Redesigning a minibinder for the TrpR-like protein YerC/YecD

Target, YerC/YecD from Bacillota (possibly a single domain): MKELLANRETRQLLEAVLQLHSIDEAAAFFADIGTVAELKSLAQRLEVARLLKSNATYAQIEALTGASTATISRVKRFLQYGAGGYELILPRLPE

Starting minibinder, 63 residues: SYSFEYFDDLFDENITDPEDKAEALDLLDQAADYEDEGDEEATQAVFEQIRALIERVKAEAAQ

Folding the sequences together gives this model.
Amino acid sequence: MKELLANRETRQLLEAVLQLHSIDEAAAFFADIGTVAELKSLAQRLEVARLLKSNATYAQIEALTGASTATISRVKRFLQYGAGGYELILPRLPE
Amino acid sequence: SYSFEYFDDLFDENITDPEDKAEALDLLDQAADYEDEGDEEATQAVFEQIRALIERVKAEAAQ
Repeated sequence: MKELLANRETRQLLEAVLQLHSIDEAAAFFADIGTVAELKSLAQRLEVARLLKSNATYAQIEALTGASTATISRVKRFLQYGAGGYELILPRLPE
Repeated sequence: SYSFEYFDDLFDENITDPEDKAEALDLLDQAADYEDEGDEEATQAVFEQIRALIERVKAEAAQ
């Protein structure tokens, strides 16, 4: 965590994210900076995390998201032992 | 054969010591990398190492 914030370019990216104030602004920024594949991968991991917190099985998550069991395992690892980012953001999202 | 879900469950059930936890998490990460590369033989070889780790942890807990 602290090493990420020490990198100036990484810090600038995070500061840019903090300046987004609507879904339309976020869509414009991420559409410019990311590829379709990158955005789909990030969106998939977030949905996997949400389903894991709802006690979905790996089979259900694969069917709903297309994520591999390796991806599901990695997301579960970060939910349990990561930086707390999933736990922080998921309850703040609209249903 | 072995799956990520099987070992994720065994990890949750059996591994509490921080050093064993770090070893198991590293092995799971290696297995995930091999699976993403499509190297099924390497994936299964790492799963065998995880199985051996869990058996060692269980044996130590039974003392």

The site on the target was mostly helical, comprising Y58, T69, A70, S73, R74, K76, R77, Q80 and Y81, with T57 and S68 in loops. It offered positive charges, aromatic rings and a stretch of small side chains. All structures and binding effects described here were computed, and none was measured in an experiment.

Each variant was made from the best design so far, initially the starting sequence, and compared with it. Changes always refer to binder residues. The starting design could not be placed reliably on the target, so its contacts were unknown.

The first variant combined D9→N in helix 1 with K21→A in helix 2, removing a negative and a positive charge. The pair was predicted to be neutral and was not kept. The binder's placement stayed uncertain, leaving no contacts to interpret.

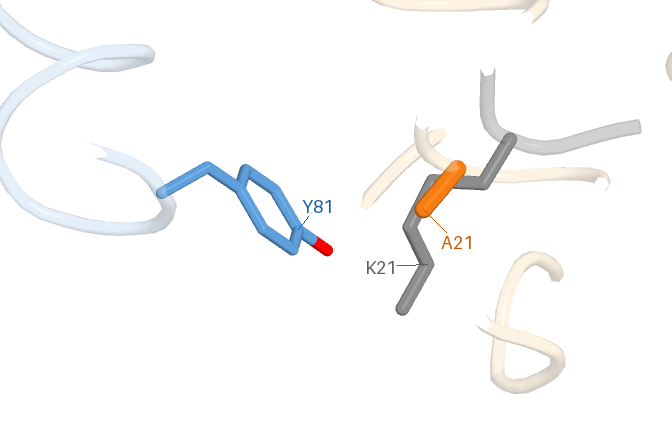
K21→A near target Y81, with the old side chain in gray, the new one in orange and the target in blue. The close-ups each come from a single predicted structure, whose polar contacts are dashed; the text goes by what most predictions agree on, which may be fewer bonds.

F4→D put an acid in place of an aromatic ring in helix 1, while E35→L made an acidic position in helix 2 hydrophobic. This variant was a poorer predicted binder. It had no dependable pose, and the effects of the two changes could not be separated.

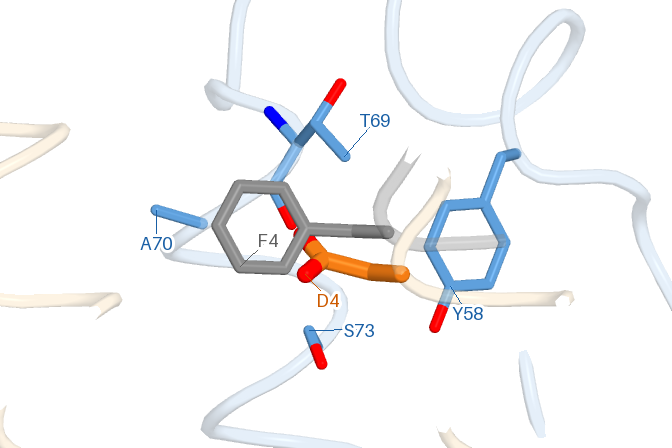
F4→D with target Y58, T69, A70 and S73.

In helix 2, K21→R exchanged one positive side chain for another, and A32→F replaced a methyl group with a bulky aromatic. The variant ranked about level with the starting design, which stayed in place. No clear binding mode emerged.

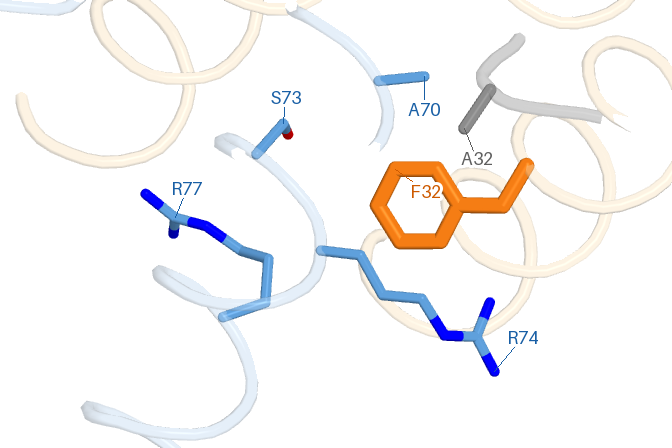
A32→F with target A70, S73, R74 and R77.

D33→W, made alone, swapped a small acid in helix 2 for a large indole. It was predicted to weaken binding. Losing a negative charge may have been costly against so basic a site, though there was no reliable pose to confirm this.

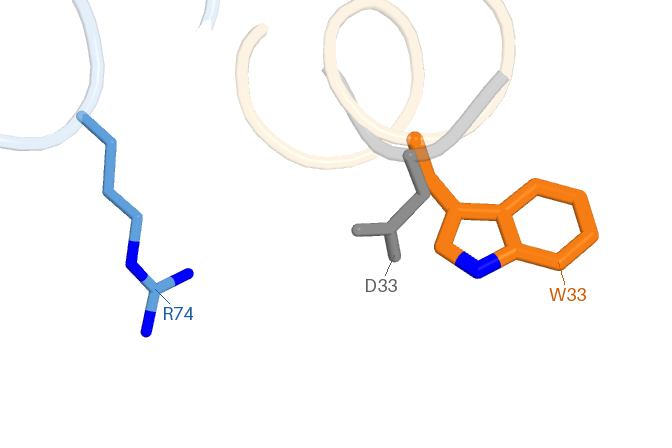
D33→W beside target R74.

F4→I kept position 4 hydrophobic but traded the flat ring for a side chain branched next to the backbone. The design ranked lower, and its placement remained unresolved. Hydrophobic character alone was apparently not enough at this position.

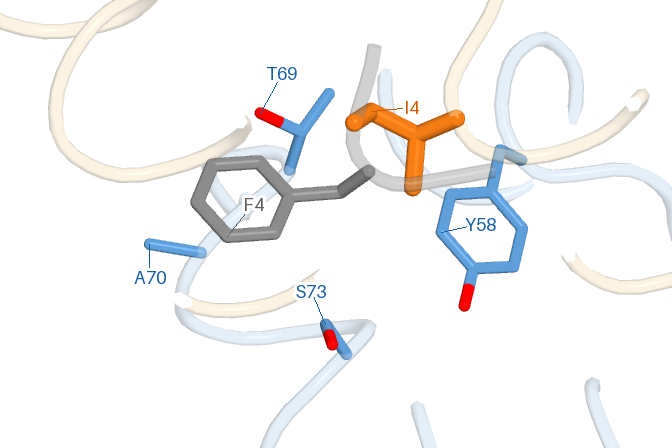
F4→I with target Y58, T69, A70 and S73.

F4→Y added a hydroxyl to the ring and was paired with A32→E, a new acid in helix 2. Together they were predicted to be deleterious. With no trustworthy contacts, the loss could not be assigned to either one.

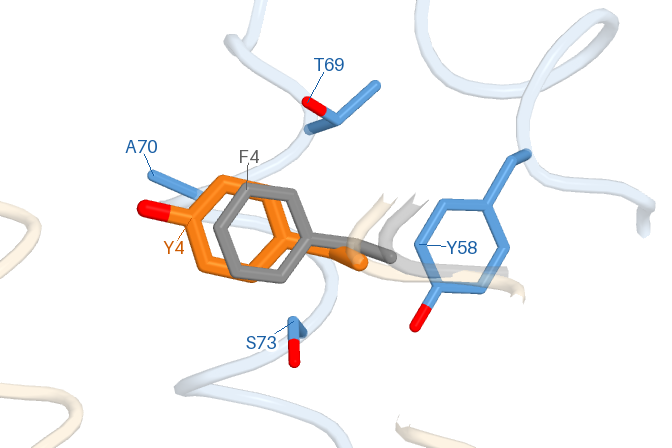
F4→Y with target Y58, T69, A70 and S73.

F4→P and L25→E replaced a hydrophobic residue in each of the first two helices. The modelled interaction got weaker, again without a settled pose. Proline restricts the backbone and glutamate is costly to bury, so either could have contributed.

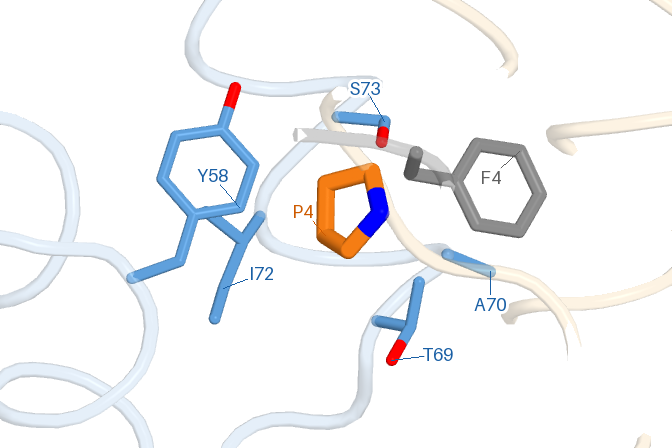
F4→P with target Y58, T69, A70, I72 and S73.

F11→W enlarged an aromatic residue in helix 1 and came with E35→L. The result was a poorer predicted binder, with no contacts firm enough to explain why. Both variants containing E35→L had lost ground, but neither tested it alone.

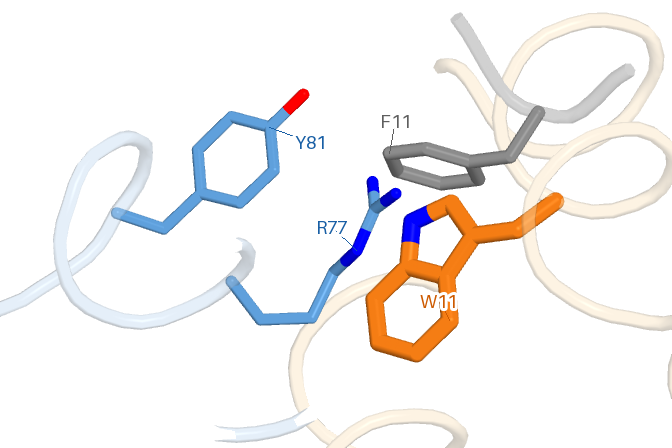
F11→W near target R77 and Y81.

E5→D shortened an acidic side chain in helix 1 by one methylene group. This was predicted to weaken binding. The pose stayed uncertain, but since the charge was unchanged, shorter reach or aspartate's lower preference for helices may have mattered.

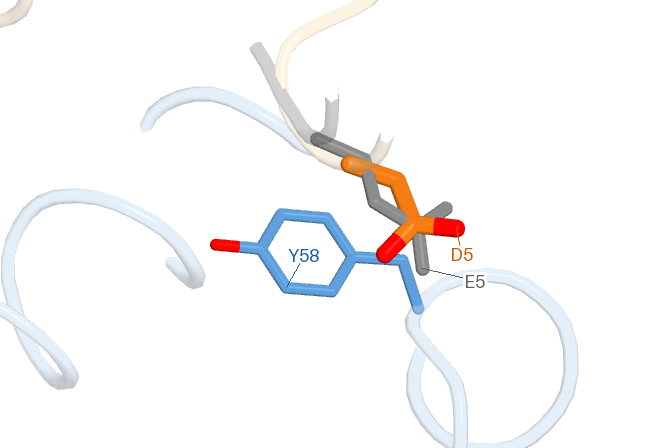
E5→D beside target Y58.

F4→L and L28→I each exchanged one hydrophobic residue for another. The pair was predicted to be neutral and was not carried forward. This variant could nevertheless be placed on the target: L4 rested against target T69 and A70, and I28 grazed target S73. Leucine may have replaced phenylalanine more readily than isoleucine did, although the second change clouded that comparison.

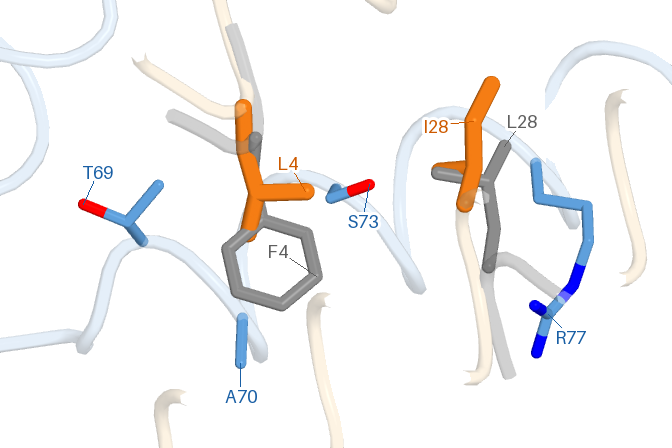
F4→L and L28→I with target T69, A70, S73 and R77.

L25→M gave helix 2 a longer, unbranched side chain in place of a leucine whose contacts were unknown. The variant was a better predicted binder and became the best design so far. M25 lay against target R77 and Y81. Flexible methionine probably fitted well along the arginine's aliphatic stem and the tyrosine's ring.

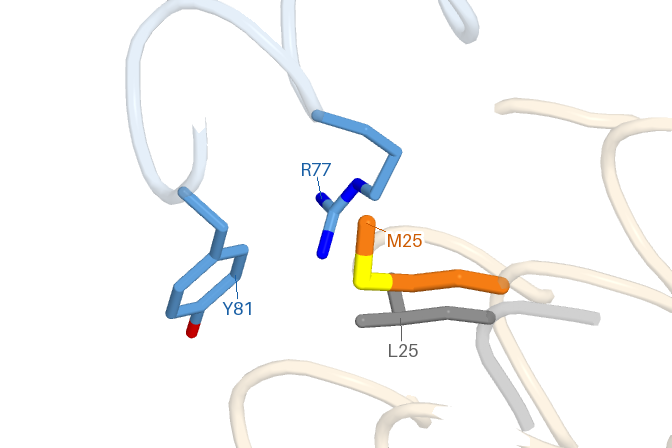
L25→M with target R77 and Y81.

With M25 in place, A32→S added a hydroxyl to a helix 2 residue that had sat against target A70. The modelled interaction got weaker. S32 formed a hydrogen bond to target R77 instead, and binder D29 gained a salt bridge to that arginine. Meanwhile R77 lost its packing with binder F11 and M25 and its salt bridge with binder D12. The new polar contacts seem to have been a poor trade for those they displaced.

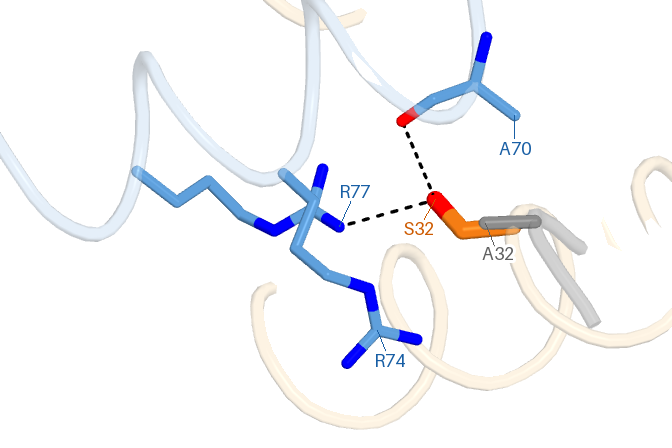
A32→S with target A70, R74 and R77.

D8→I changed a helix 1 aspartate that had hydrogen-bonded to target Y58 and S73, formed a salt bridge with target R77 and packed against all three. The variant ranked far lower, and the binder could no longer be placed with confidence. Isoleucine's side chain cannot form hydrogen bonds, and its compact, branched shape may have offered little in return at this polar patch.

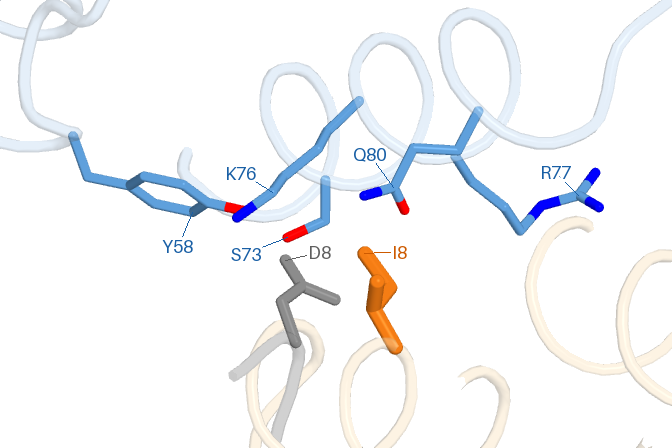
D8→I with target Y58, S73, K76, R77 and Q80.

D8→W replaced the same aspartate, with its links to target Y58, S73 and R77. It came with A42→G in helix 3, where the alanine had no lasting target contact. The pair was predicted to strengthen binding, and both changes were kept. W8 retained a hydrogen bond to S73 and packed against target S73, K76 and R77, while G42 stayed out of the interface.

The surrounding contacts shifted too. Binder D12 gave up its salt bridge to target R77 and hydrogen-bonded to target Q80. R77 lost its packing with binder F11 but gained a salt bridge with binder D26 and a backbone hydrogen bond with binder M25. A backbone hydrogen bond between binder D29 and target R74 disappeared. Unlike isoleucine, tryptophan offers both a hydrogen-bond donor and a broad face for lysine and arginine to lie on. That made it the likelier contributor, though it was never separated from A42→G.

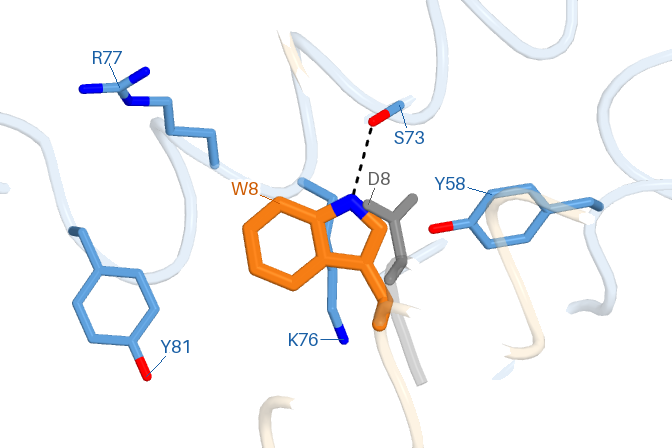
D8→W with target Y58, S73, K76, R77 and Y81.

A22→K and E35→Y both fell in helix 2, where A22 had no regular partner on the target and E35 had hydrogen-bonded to target T69. This variant ranked higher and became the best design so far. Y35 packed against target A70 in place of that hydrogen bond, and K22 made no persistent contact. Covering a small nonpolar residue with a ring may have been worth more than the polar link, but an indirect effect of the lysine could not be excluded.

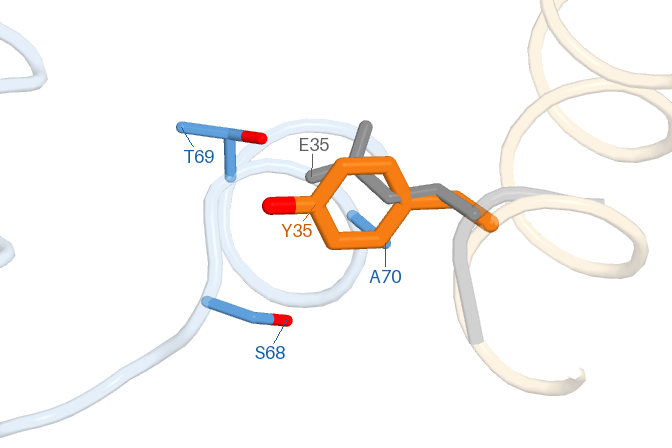
E35→Y with target S68, T69 and A70.

Q44→E added a negative charge in helix 3, at a position with no stable target contact. It was predicted to be deleterious. E44 did not engage the target either. Elsewhere, binder S1 gained a backbone hydrogen bond to target T69, and target Y81 gained packing from binder W8 and a hydrogen bond from binder K21. Binder F11 lost its packing on Y81, binder A32 its packing on target R74, and binder D12 its hydrogen bond to target Q80. The contacts did not reveal how the change produced this rearrangement.

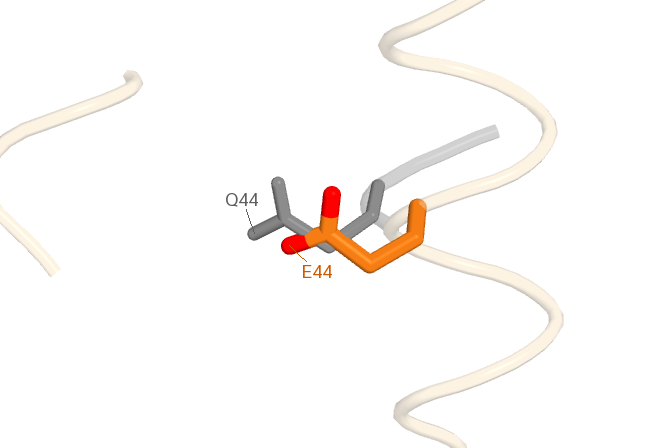
Q44→E, with no target residue near enough to draw.

Q30→E in helix 2 and L53→I in helix 3 altered two residues that had not consistently touched the target. The variant was a far poorer predicted binder. Neither new residue joined the interface, although binder W8 gained packing on target Y81 and binder D12 lost its hydrogen bond to target Q80. Those shifts hardly explained so large a drop, and an effect on the binder's own fold was one possibility.

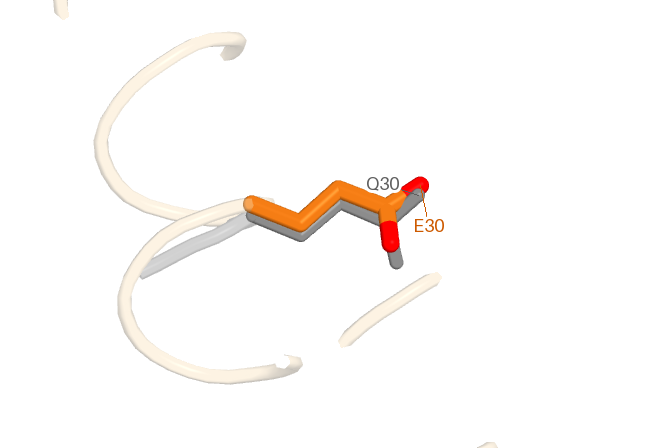
Q30→E, with no target residue within drawing range.

F11→L removed the helix 1 ring that had rested on target Y81, and was combined with Q44→E, outside the interface. The modelled interaction got much weaker. Neither L11 nor E44 held a target contact. Binder W8 gained packing on Y81 but lost both its packing and its hydrogen bond with target S73. Binder E5 lost its hydrogen bond to the backbone of target Y58, while binder D29 gained a backbone hydrogen bond to target R74. Because Q44→E alone had cost less, F11→L probably added to the damage, perhaps because leucine could not cover Y81 as the ring had.

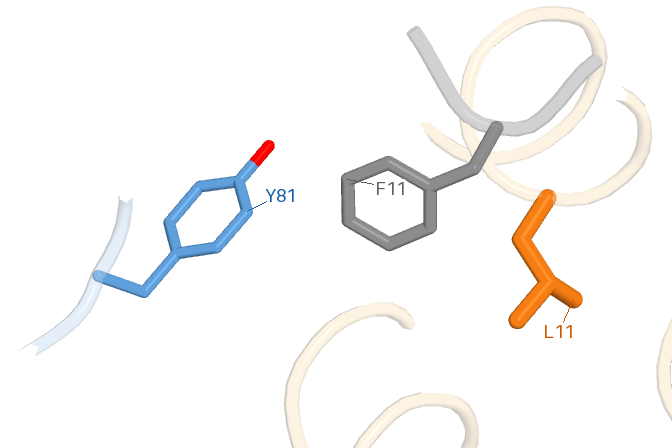
F11→L beside target Y81.

The best design overall carried D8→W, A22→K, L25→M, E35→Y and A42→G. It was a far better predicted binder than the starting design and had a confidently modelled interface.

Final sequence: SYSFEYFWDLFDENITDPEDKKEAMDLLDQAADYYDEGDEEGTQAVFEQIRALIERVKAEAAQ

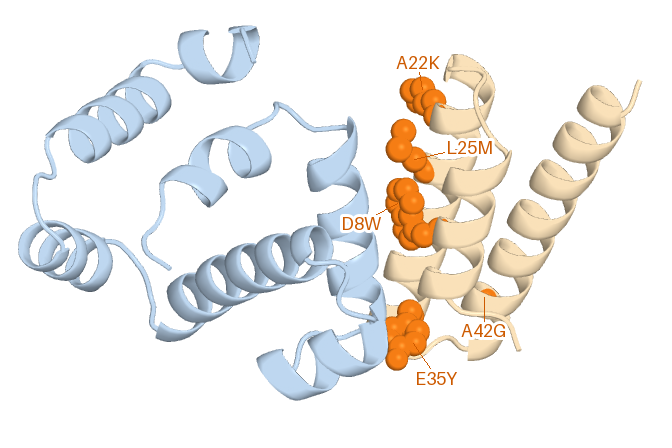
The final complex, with the target in pale blue, the binder in pale orange and side chains that differ from the start as orange spheres.

The predictions favored a binder that presented aromatic and hydrophobic side chains from helices 1 and 2, with acids placed to meet the target's positive charges. In helix 1, F4 covered target T69, A70 and S73, and E5 reached the backbone of target Y58. Position 8 suited a broad ring with a hydrogen-bond donor, set against target S73, K76 and R77, and position 11 suited phenylalanine against target Y81. In helix 2, K21 also leaned on Y81, and flexible M25 spanned R77 and Y81. Small, nonpolar A32 fitted against target A70 and R74, with the ring of Y35 also on A70.

The binder's acids completed the modelled interface. D12 paired with target K76 and hydrogen-bonded to target Q80, D26 and D29 paired with target R77, and D33 and D36 paired with target R74. Of these acids, only D33 was tested by substitution.

Single changes argued against isoleucine at binder positions 4 and 8, a shorter acid at 5, serine at 32 and tryptophan at 33, and paired changes suggested keeping F11. The predictions also disfavored Q44→E and the combination of Q30→E with L53→I, so extra acid outside the interface was best avoided, even against this basic site.